# Nanobody designs against the flagellar protein FliE

The target was the flagellar hook-basal body complex protein FliE from Proteinivoraceae.

Target sequence: MIERIGANLNLTQRQGTTTNNKGFGYYLQNALKEVNRLEKEADNLTKKLAAGENVDLHDVMIATEKANIALQLTVQVRNKAVEAYNEIMRMQV

Starting nanobody, numbered sequentially along the chain: QVQLVESGGGLVQAGGSLRLSCGASGTPVPFDVMGWYRQASGKQRELVASITSGGSTEYADSVKGRFTISRDNAKNTVYLQMNSLKPEDTAVYYCKAVLRILGFDLEYWGQGTQVTVSS

A model of the two together, with the target as the first chain:
């Protein structure tokens, strides 16, 4: 059984992460761009390690896990948006 | 799966010392902020001390000079050295860790450890 951290996890948007007139879709696009950046960073470090360059394995593990966390969070946010949309459409019946 | 486990609580006489530890497991990623909160019976939970990954600290006024927060980023562990304990320090002490990612604070809480200071 995989237990999510969500039972003791709170998500709080950081103060100062302000959207002007930009909505959830803009935030989601920026989140996906950041996920891609983190994945490319992890991939770059992995390639350097495999090529025998002076890269710390610990840093590769951290970069990889940051990318994984960012991706999982993005998926959860998208899923919550889909759930909210479905609930709204059900109410209009 | 991230878990925070507190240890080091217990019963101690006034004037004594305790050292709390909180180990985080389930991720190699260092938390951006780790800290200690406490909640006395019938009171609201309050910040005791916090420390950033860069080493910047914050303390409640009631504990300055008596408590010292520190962390070991490699072990994802935070410590609270509590000296010159007073009966007013009696509370459940909670560990908190924060990971800042994608514009969110992902906050994690431990289950708490009891500290009781007898006169």
């Amino acid at each position: 059984m995989i237990e999510r951290i969500g039972a003791n996890l709170n998500l709080t948007q950081r103060q100062g992460t302000t959207t002007n007139n930009k909505g959830f879709g803009y935030y989601l696009q920026n989140a996906l761009k950041e996920v891609n950046r983190l994945e490319k960073e992890a991939d770059n470090l992995t390639k350097k390690l495999a090529a025998g360059e002076n890269v710390d394995l610990h840093d590769v593990m951290i970069a990889t896990e940051k990318a994984n966390i960012a991706l999982q969070l993005t998926v959860q946010v998208r899923n919550k948006a889909v759930e909210a949309y479905n609930e709204i459409m059900r109410m209009q019946v | 799966q991230v878990q925070l486990v507190e240890s080091g609580g217990g019963l101690v006489q006034a004037g004594g010392s305790l050292r709390l530890s909180c180990g985080a497991s389930g991720t190699p990623v260092p938390f951006d902020v780790m800290g200690w909160y406490r909640q006395a019976s019938g009171k609201q939970r309050e910040l005791v001390a916090s420390i950033t990954s860069g080493g910047s600290t914050e303390y409640a006024d009631s504990v300055k000079g008596r408590f010292t927060i520190s962390r070991d980023n490699a072990k994802n562990t935070v410590y609270l050295q509590m000296n010159s304990l007073k009966p007013e320090d009696t509370a459940v002490y909670y560990c908190k860790a924060v990971l800042r990612i994608l514009g969110f604070d992902l906050e994690y809480w431990g289950q708490g450890t009891q500290v009781t200071v007898s006169s």

Binding was never measured, and every structure and outcome described here is a computational prediction.

## 1. L99I and I101M

The L99I and I101M substitutions, both in the binder's CDR3, together enhanced predicted affinity over the starting design. I101 had lain against the target's helical residues I69 and A70, and the longer, flexible methionine also reached K66 and L73. Position 99, by contrast, went from resting on target I69 to grazing it. Wider coverage of the helix by M101 was a plausible source of the gain, although this design could not separate the changes. Both were kept in the new incumbent.

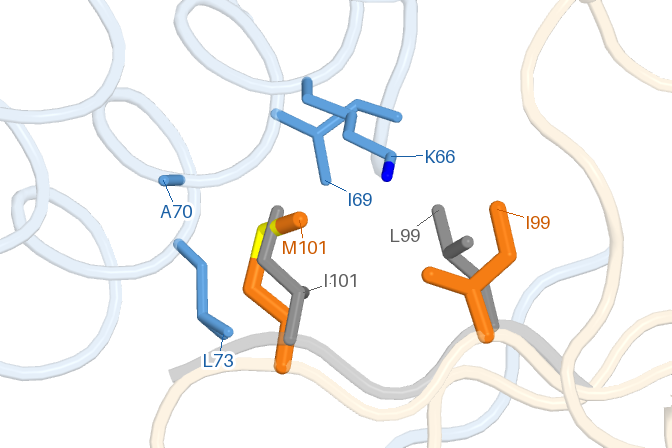
L99I and I101M beside target K66, I69, A70 and L73, with old side chains gray, new ones orange and target residues blue. Here and below, any dashes link polar atoms that lie close in one sampled model; the discussion ignores those that don't recur across predictions.

## 2. L106M

Predicted affinity following L106M, in CDR3, turned out lower. The leucine had sat against L9 and L11 in the target's N-terminal segment. Methionine kept those contacts and extended to target I69 and L73, so the contacts did not explain the decline. L106 was retained.

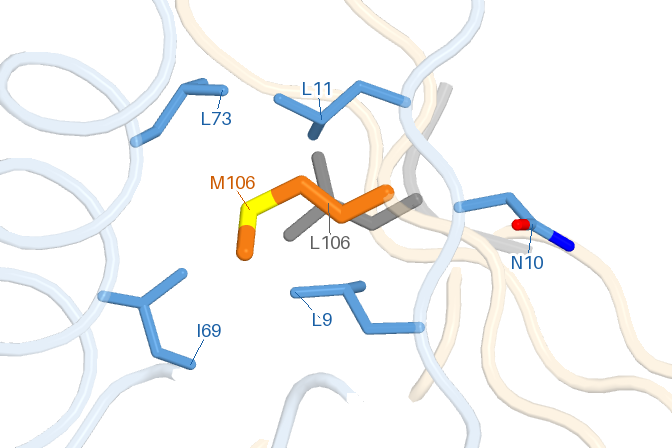
L106M with target L9, N10, L11, I69 and L73.

## 3. E107W

Introducing E107W in CDR3 raised predicted binding substantially. The glutamate had touched target N10 and paired with it backbone to backbone. Tryptophan preserved this, added another backbone hydrogen bond to N10, lay against target L11 and hydrogen-bonded to T12. Its broad ring, which carries a hydrogen-bond donor, probably suited this partly polar, partly hydrophobic stretch.

Nearby, binder F104 engaged target L11 and binder L106 reached target L73, while binder Y108 lost touch with target L9. This design became the incumbent.

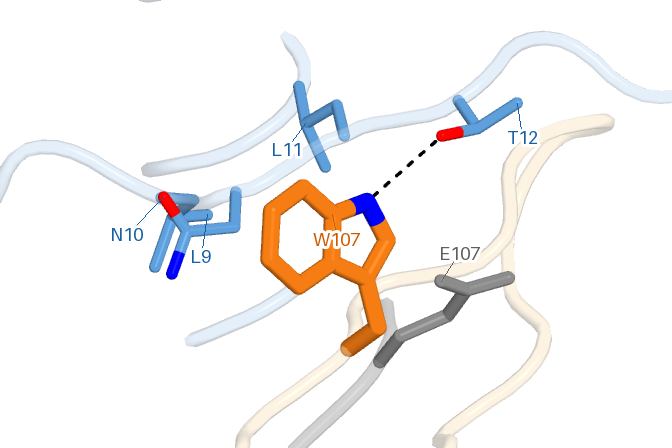
E107W with target L9, N10, L11 and T12.

## 4. M101I

Within the binder, the M101I reversion sharply decreased predicted affinity. In the incumbent, methionine spanned target K66, I69 and A70, whereas the shorter, branched isoleucine fell short of K66. This isolated change supported the inference that reach along the helix mattered at position 101. M101 stayed.

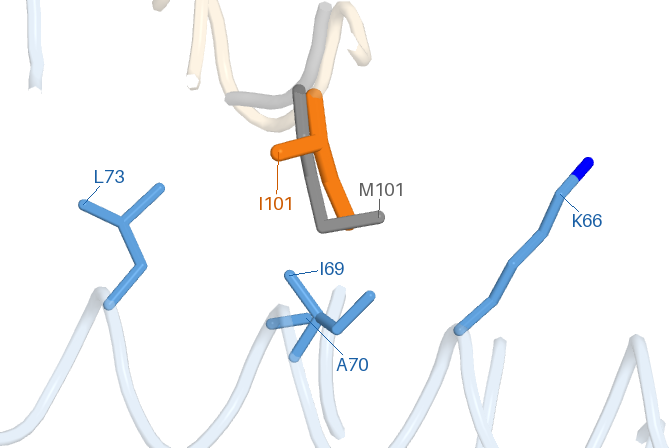
M101I with target K66, I69, A70 and L73.

## 5. R100S

With the incumbent as the baseline, R100S in CDR3 lowered predicted affinity. The arginine had lain against target R14 despite their shared positive charge, and serine made only glancing contact. Arginines can associate through their aliphatic stems and flat guanidinium groups, and losing that surface may have outweighed any relief from repulsion. R100 was kept.

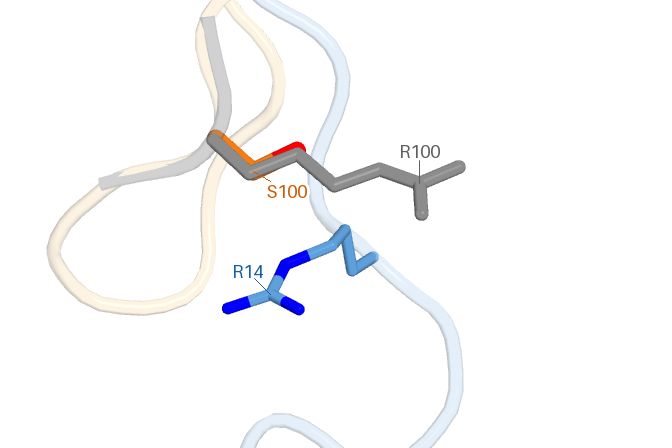
R100S with target R14.

## 6. P30I

The P30I substitution in CDR1 greatly reduced predicted affinity. The proline had rested on helical I62 of the target, but with isoleucine the binder could not be placed reliably, leaving no new contacts to interpret. Proline restricts the backbone and may have held the loop in a suitable shape. The change was discarded.

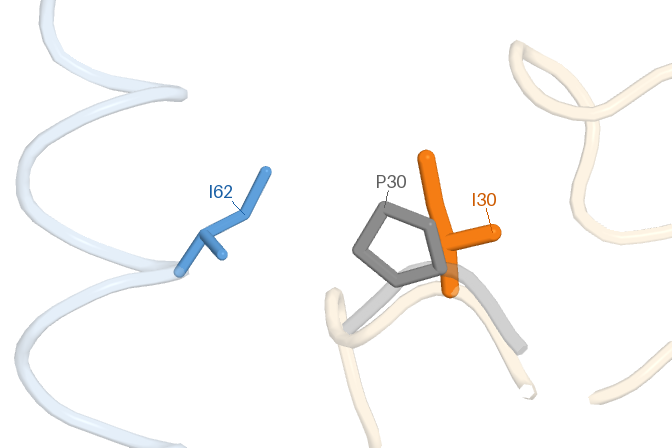
P30I with target I62.

## 7. D105S and L106M

Predicted affinity following D105S and L106M in CDR3 was much lower. D105 had formed a salt bridge with target R14 and a backbone hydrogen bond with T12, while L106 had contacted target L9, L11 and L73. The new complex had no dependable arrangement. Serine cannot form the salt bridge, but L106M had already been unfavorable alone, so the loss could not be assigned to D105S. Neither was kept.

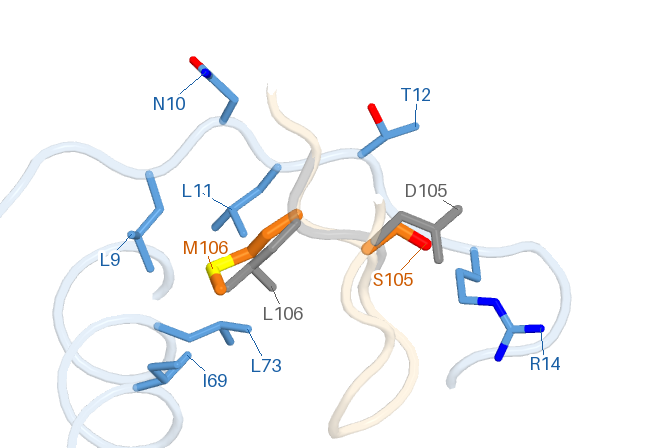
D105S and L106M laid onto the earlier design's pose, with target L9, L11, T12, R14 and L73.

## 8. F104M

Introducing F104M in CDR3 lowered predicted binding considerably. The phenylalanine had bridged the target's strand residues L11 and Q13 and its helical residues Y27, L73 and V77. Methionine kept L73 and V77 but otherwise met target T18 and T19.

The binder shifted, its R100 moved away from target R14, and its G103 lost hydrogen bonds to target R14 and T17. The rigid ring had probably helped to hold the loop in place, and F104 was retained.

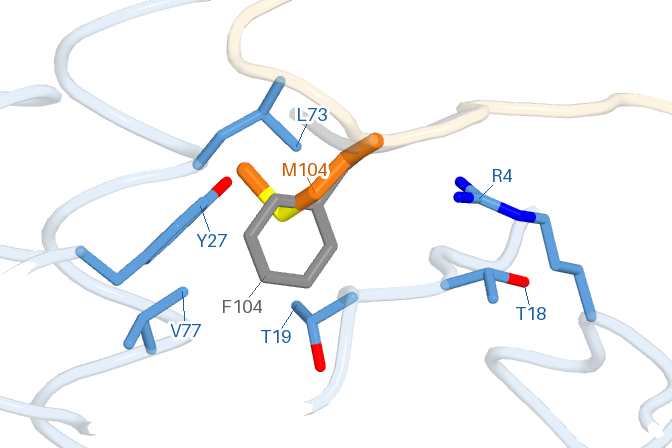
F104M with the old binder laid onto the new pose, near target T18, T19, Y27, L73 and V77.

## 9. P30L and G103S

Within the binder, P30L in CDR1 and G103S in CDR3 together decreased predicted affinity steeply. P30 had touched target I62, and the G103 backbone had hydrogen-bonded to target R14 and T17. No trustworthy placement emerged for the new design. Proline and glycine both have unusual backbone preferences, so either change might have distorted its loop. The incumbent stood.

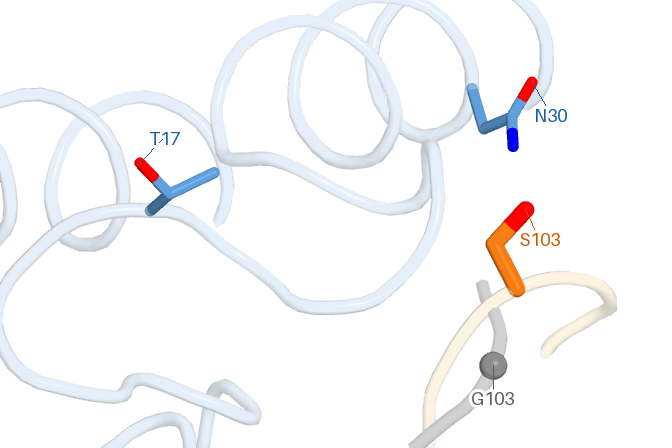
G103S with target T17 and N30.

## 10. V29Y and R100Y

Relative to the incumbent, V29Y in CDR1 and R100Y in CDR3 lowered predicted affinity by a wide margin. V29 had contacted target E65 and K66, whereas Y29 met I62, K66 and I69. Y100 still lay against target R14, now without a like charge. Binder T27 gained a hydrogen bond to target E65, and binder F104 lost target L11. These mixed effects did not clearly account for so large a drop, and both changes were rejected.

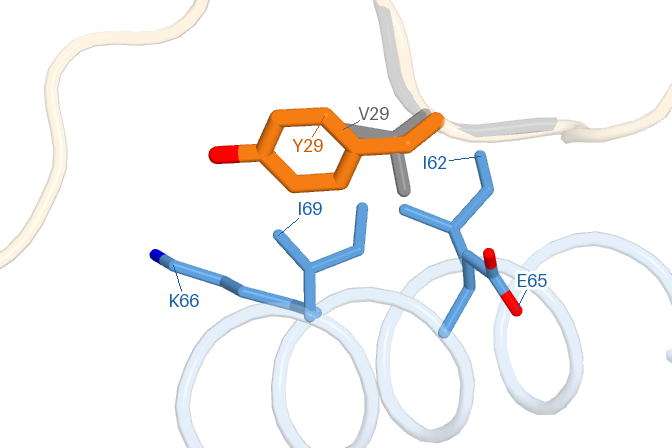
V29Y with target I62, E65, K66 and I69.

## 11. I99V and L106V

The I99V and L106V substitutions in CDR3 strongly reduced predicted affinity. I99 had only brushed target I69, and V99 made no consistent contact. V106 kept target L9 and L11 but lost L73. Shortening both side chains may have loosened the hydrophobic packing, although their separate effects were unresolved. Neither was carried forward.

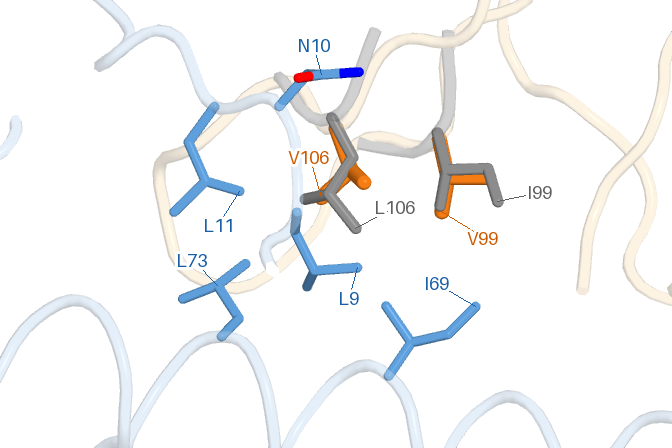
I99V and L106V with target L9, L11, I69 and L73.

## 12. F104L

Predicted affinity following F104L proved far lower. Where phenylalanine had nestled among target L11, Q13, Y27, L73 and V77, leucine merely skimmed L9, N10, L11, Y27 and V77. Binder L102 also lost target L73, and binder W107 lost its hydrogen bond to target T12. Hydrophobicity alone was apparently insufficient without the ring's size and shape, and F104 remained.

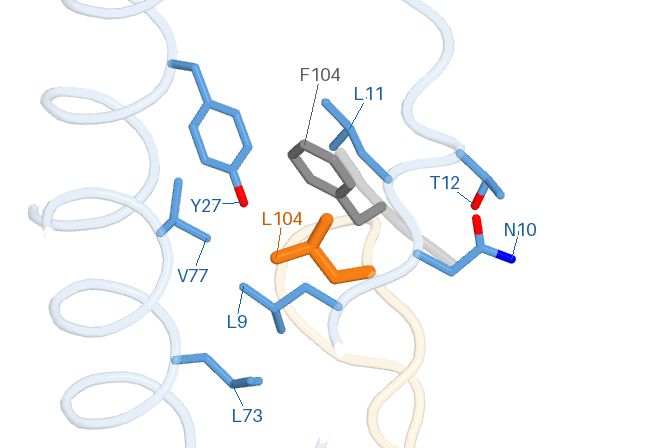
F104L with target L9, N10, L11, Y27, L73 and V77.

## 13. R100P and F104Y

Introducing R100P and F104Y lowered predicted binding severely. R100 had lain along target R14, and F104 had filled the site between the target's strand and helices, but the new design's position was too uncertain to yield contacts. Proline could have strained CDR3, or the tyrosine hydroxyl could have been ill-suited to largely nonpolar surroundings. The pair was discarded without these possibilities being distinguished.

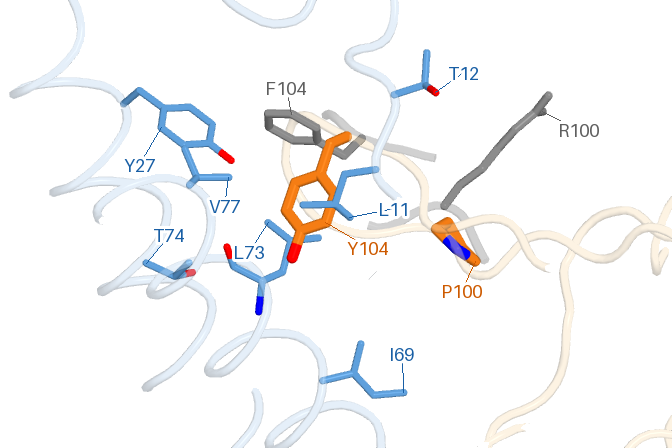
R100P and F104Y laid onto the earlier design's pose, with target L11, Y27, L73 and V77.

## 14. F104V

Within the binder, the F104V change markedly decreased predicted affinity. Of the target residues that had surrounded the ring, valine reached only L73. As with F104M, the binder moved, R100 drew away from target R14, and G103 lost its hydrogen bonds to target R14 and T17. Valine was presumably too small to anchor the loop, and the incumbent was unchanged.

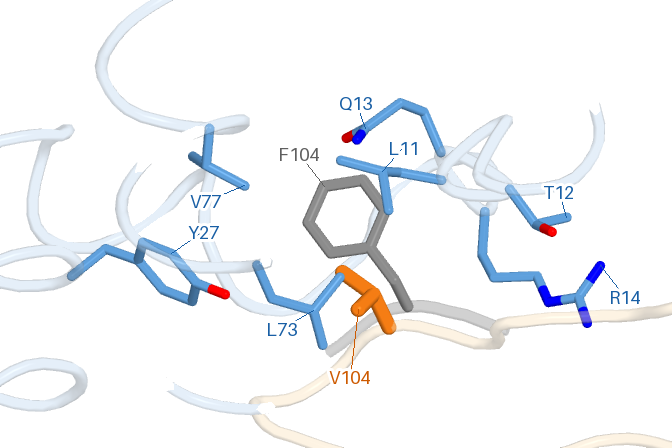
F104V with target L11, Q13, R14, Y27, L73 and V77.

## 15. P28M

With the incumbent as the baseline, P28M in CDR1 kept predicted affinity about level. Proline had contacted target M61, I62 and E65. Methionine lay against target H58 and M61, and both its backbone and binder T27 hydrogen-bonded to target E65. However, binder P30 lost target I62 and binder M101 lost target K66. Gains and losses seemed to cancel, and P28 was kept.

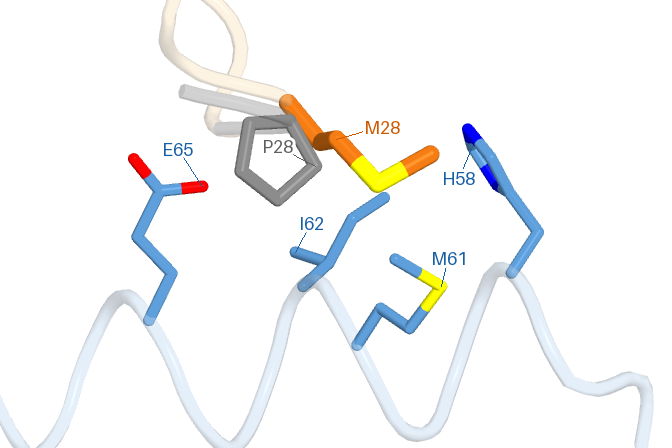
P28M with target H58, M61, I62 and E65.

## 16. L106I

The L106I substitution enhanced predicted affinity. Isoleucine kept the leucine's contacts with target L9 and L11 but gave up L73, so the contacts alone did not explain the gain. Its β-branching may have favored an extended backbone beside the target's strand, with more bulk than valine and less flexibility than methionine. The change was adopted.

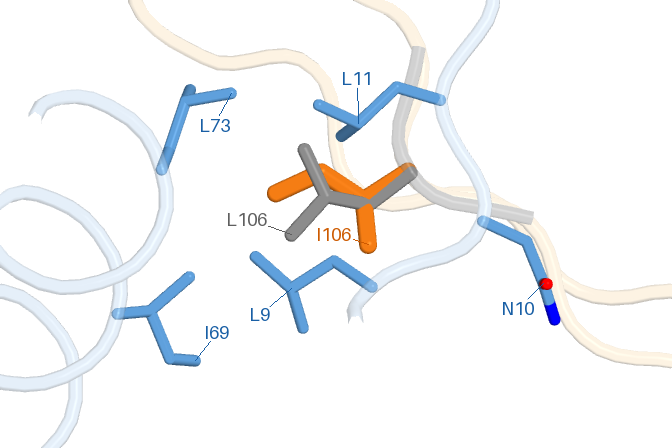
L106I with target L9, N10, L11, I69 and L73.

## What the predictions favored against FliE

The best design overall carried L99I, I101M, L106I and E107W. Its interface was modelled with confidence, and its predicted affinity was far above that of the starting nanobody.

Final sequence: QVQLVESGGGLVQAGGSLRLSCGASGTPVPFDVMGWYRQASGKQRELVASITSGGSTEYADSVKGRFTISRDNAKNTVYLQMNSLKPEDTAVYYCKAVIRMLGFDIWYWGQGTQVTVSS

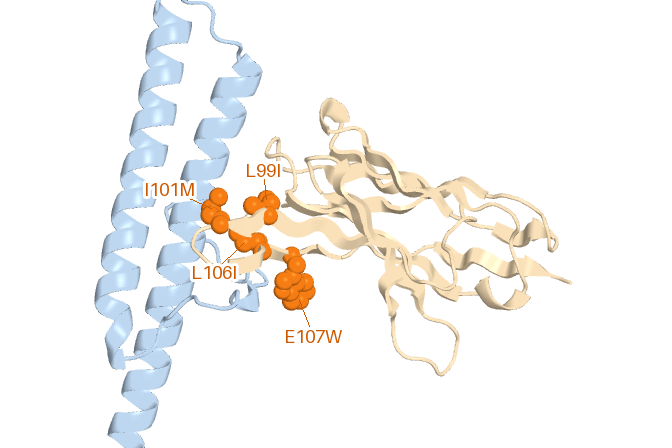
The whole final complex, with the target pale blue, the binder pale orange and side chains that differ from the start as orange spheres.

The predictions favored a CDR3 that joined the target's N-terminal segment to its helices. On the helical side, this meant a long, flexible methionine at binder position 101, across target K66, I69, A70 and L73, and phenylalanine at 104, between target L11, Y27, L73 and V77. Binder L102 contacted target A31, E34, A70 and L73 but was never varied.

Along the N-terminal segment, the predictions favored isoleucine at binder position 106, against target L9 and L11, and tryptophan at 107, against N10 to T12. Binder G103, D105 and W107 supplied backbone pairing, while R100 and the salt-bridging D105 engaged target R14. The case for G103 and D105, like that for V29 and I99, rested only on combined changes. In CDR1, proline was preferred at position 30, beside target I62, whereas position 28 tolerated methionine.

The predictions argued against aliphatic replacements for binder F104, isoleucine at 101 or 30, methionine at 106, and trimming R100 to serine to remove a like charge. Touching more of the target was not enough in itself, and the favored side chains appeared to be those that fitted their sites while preserving the shape of the loops.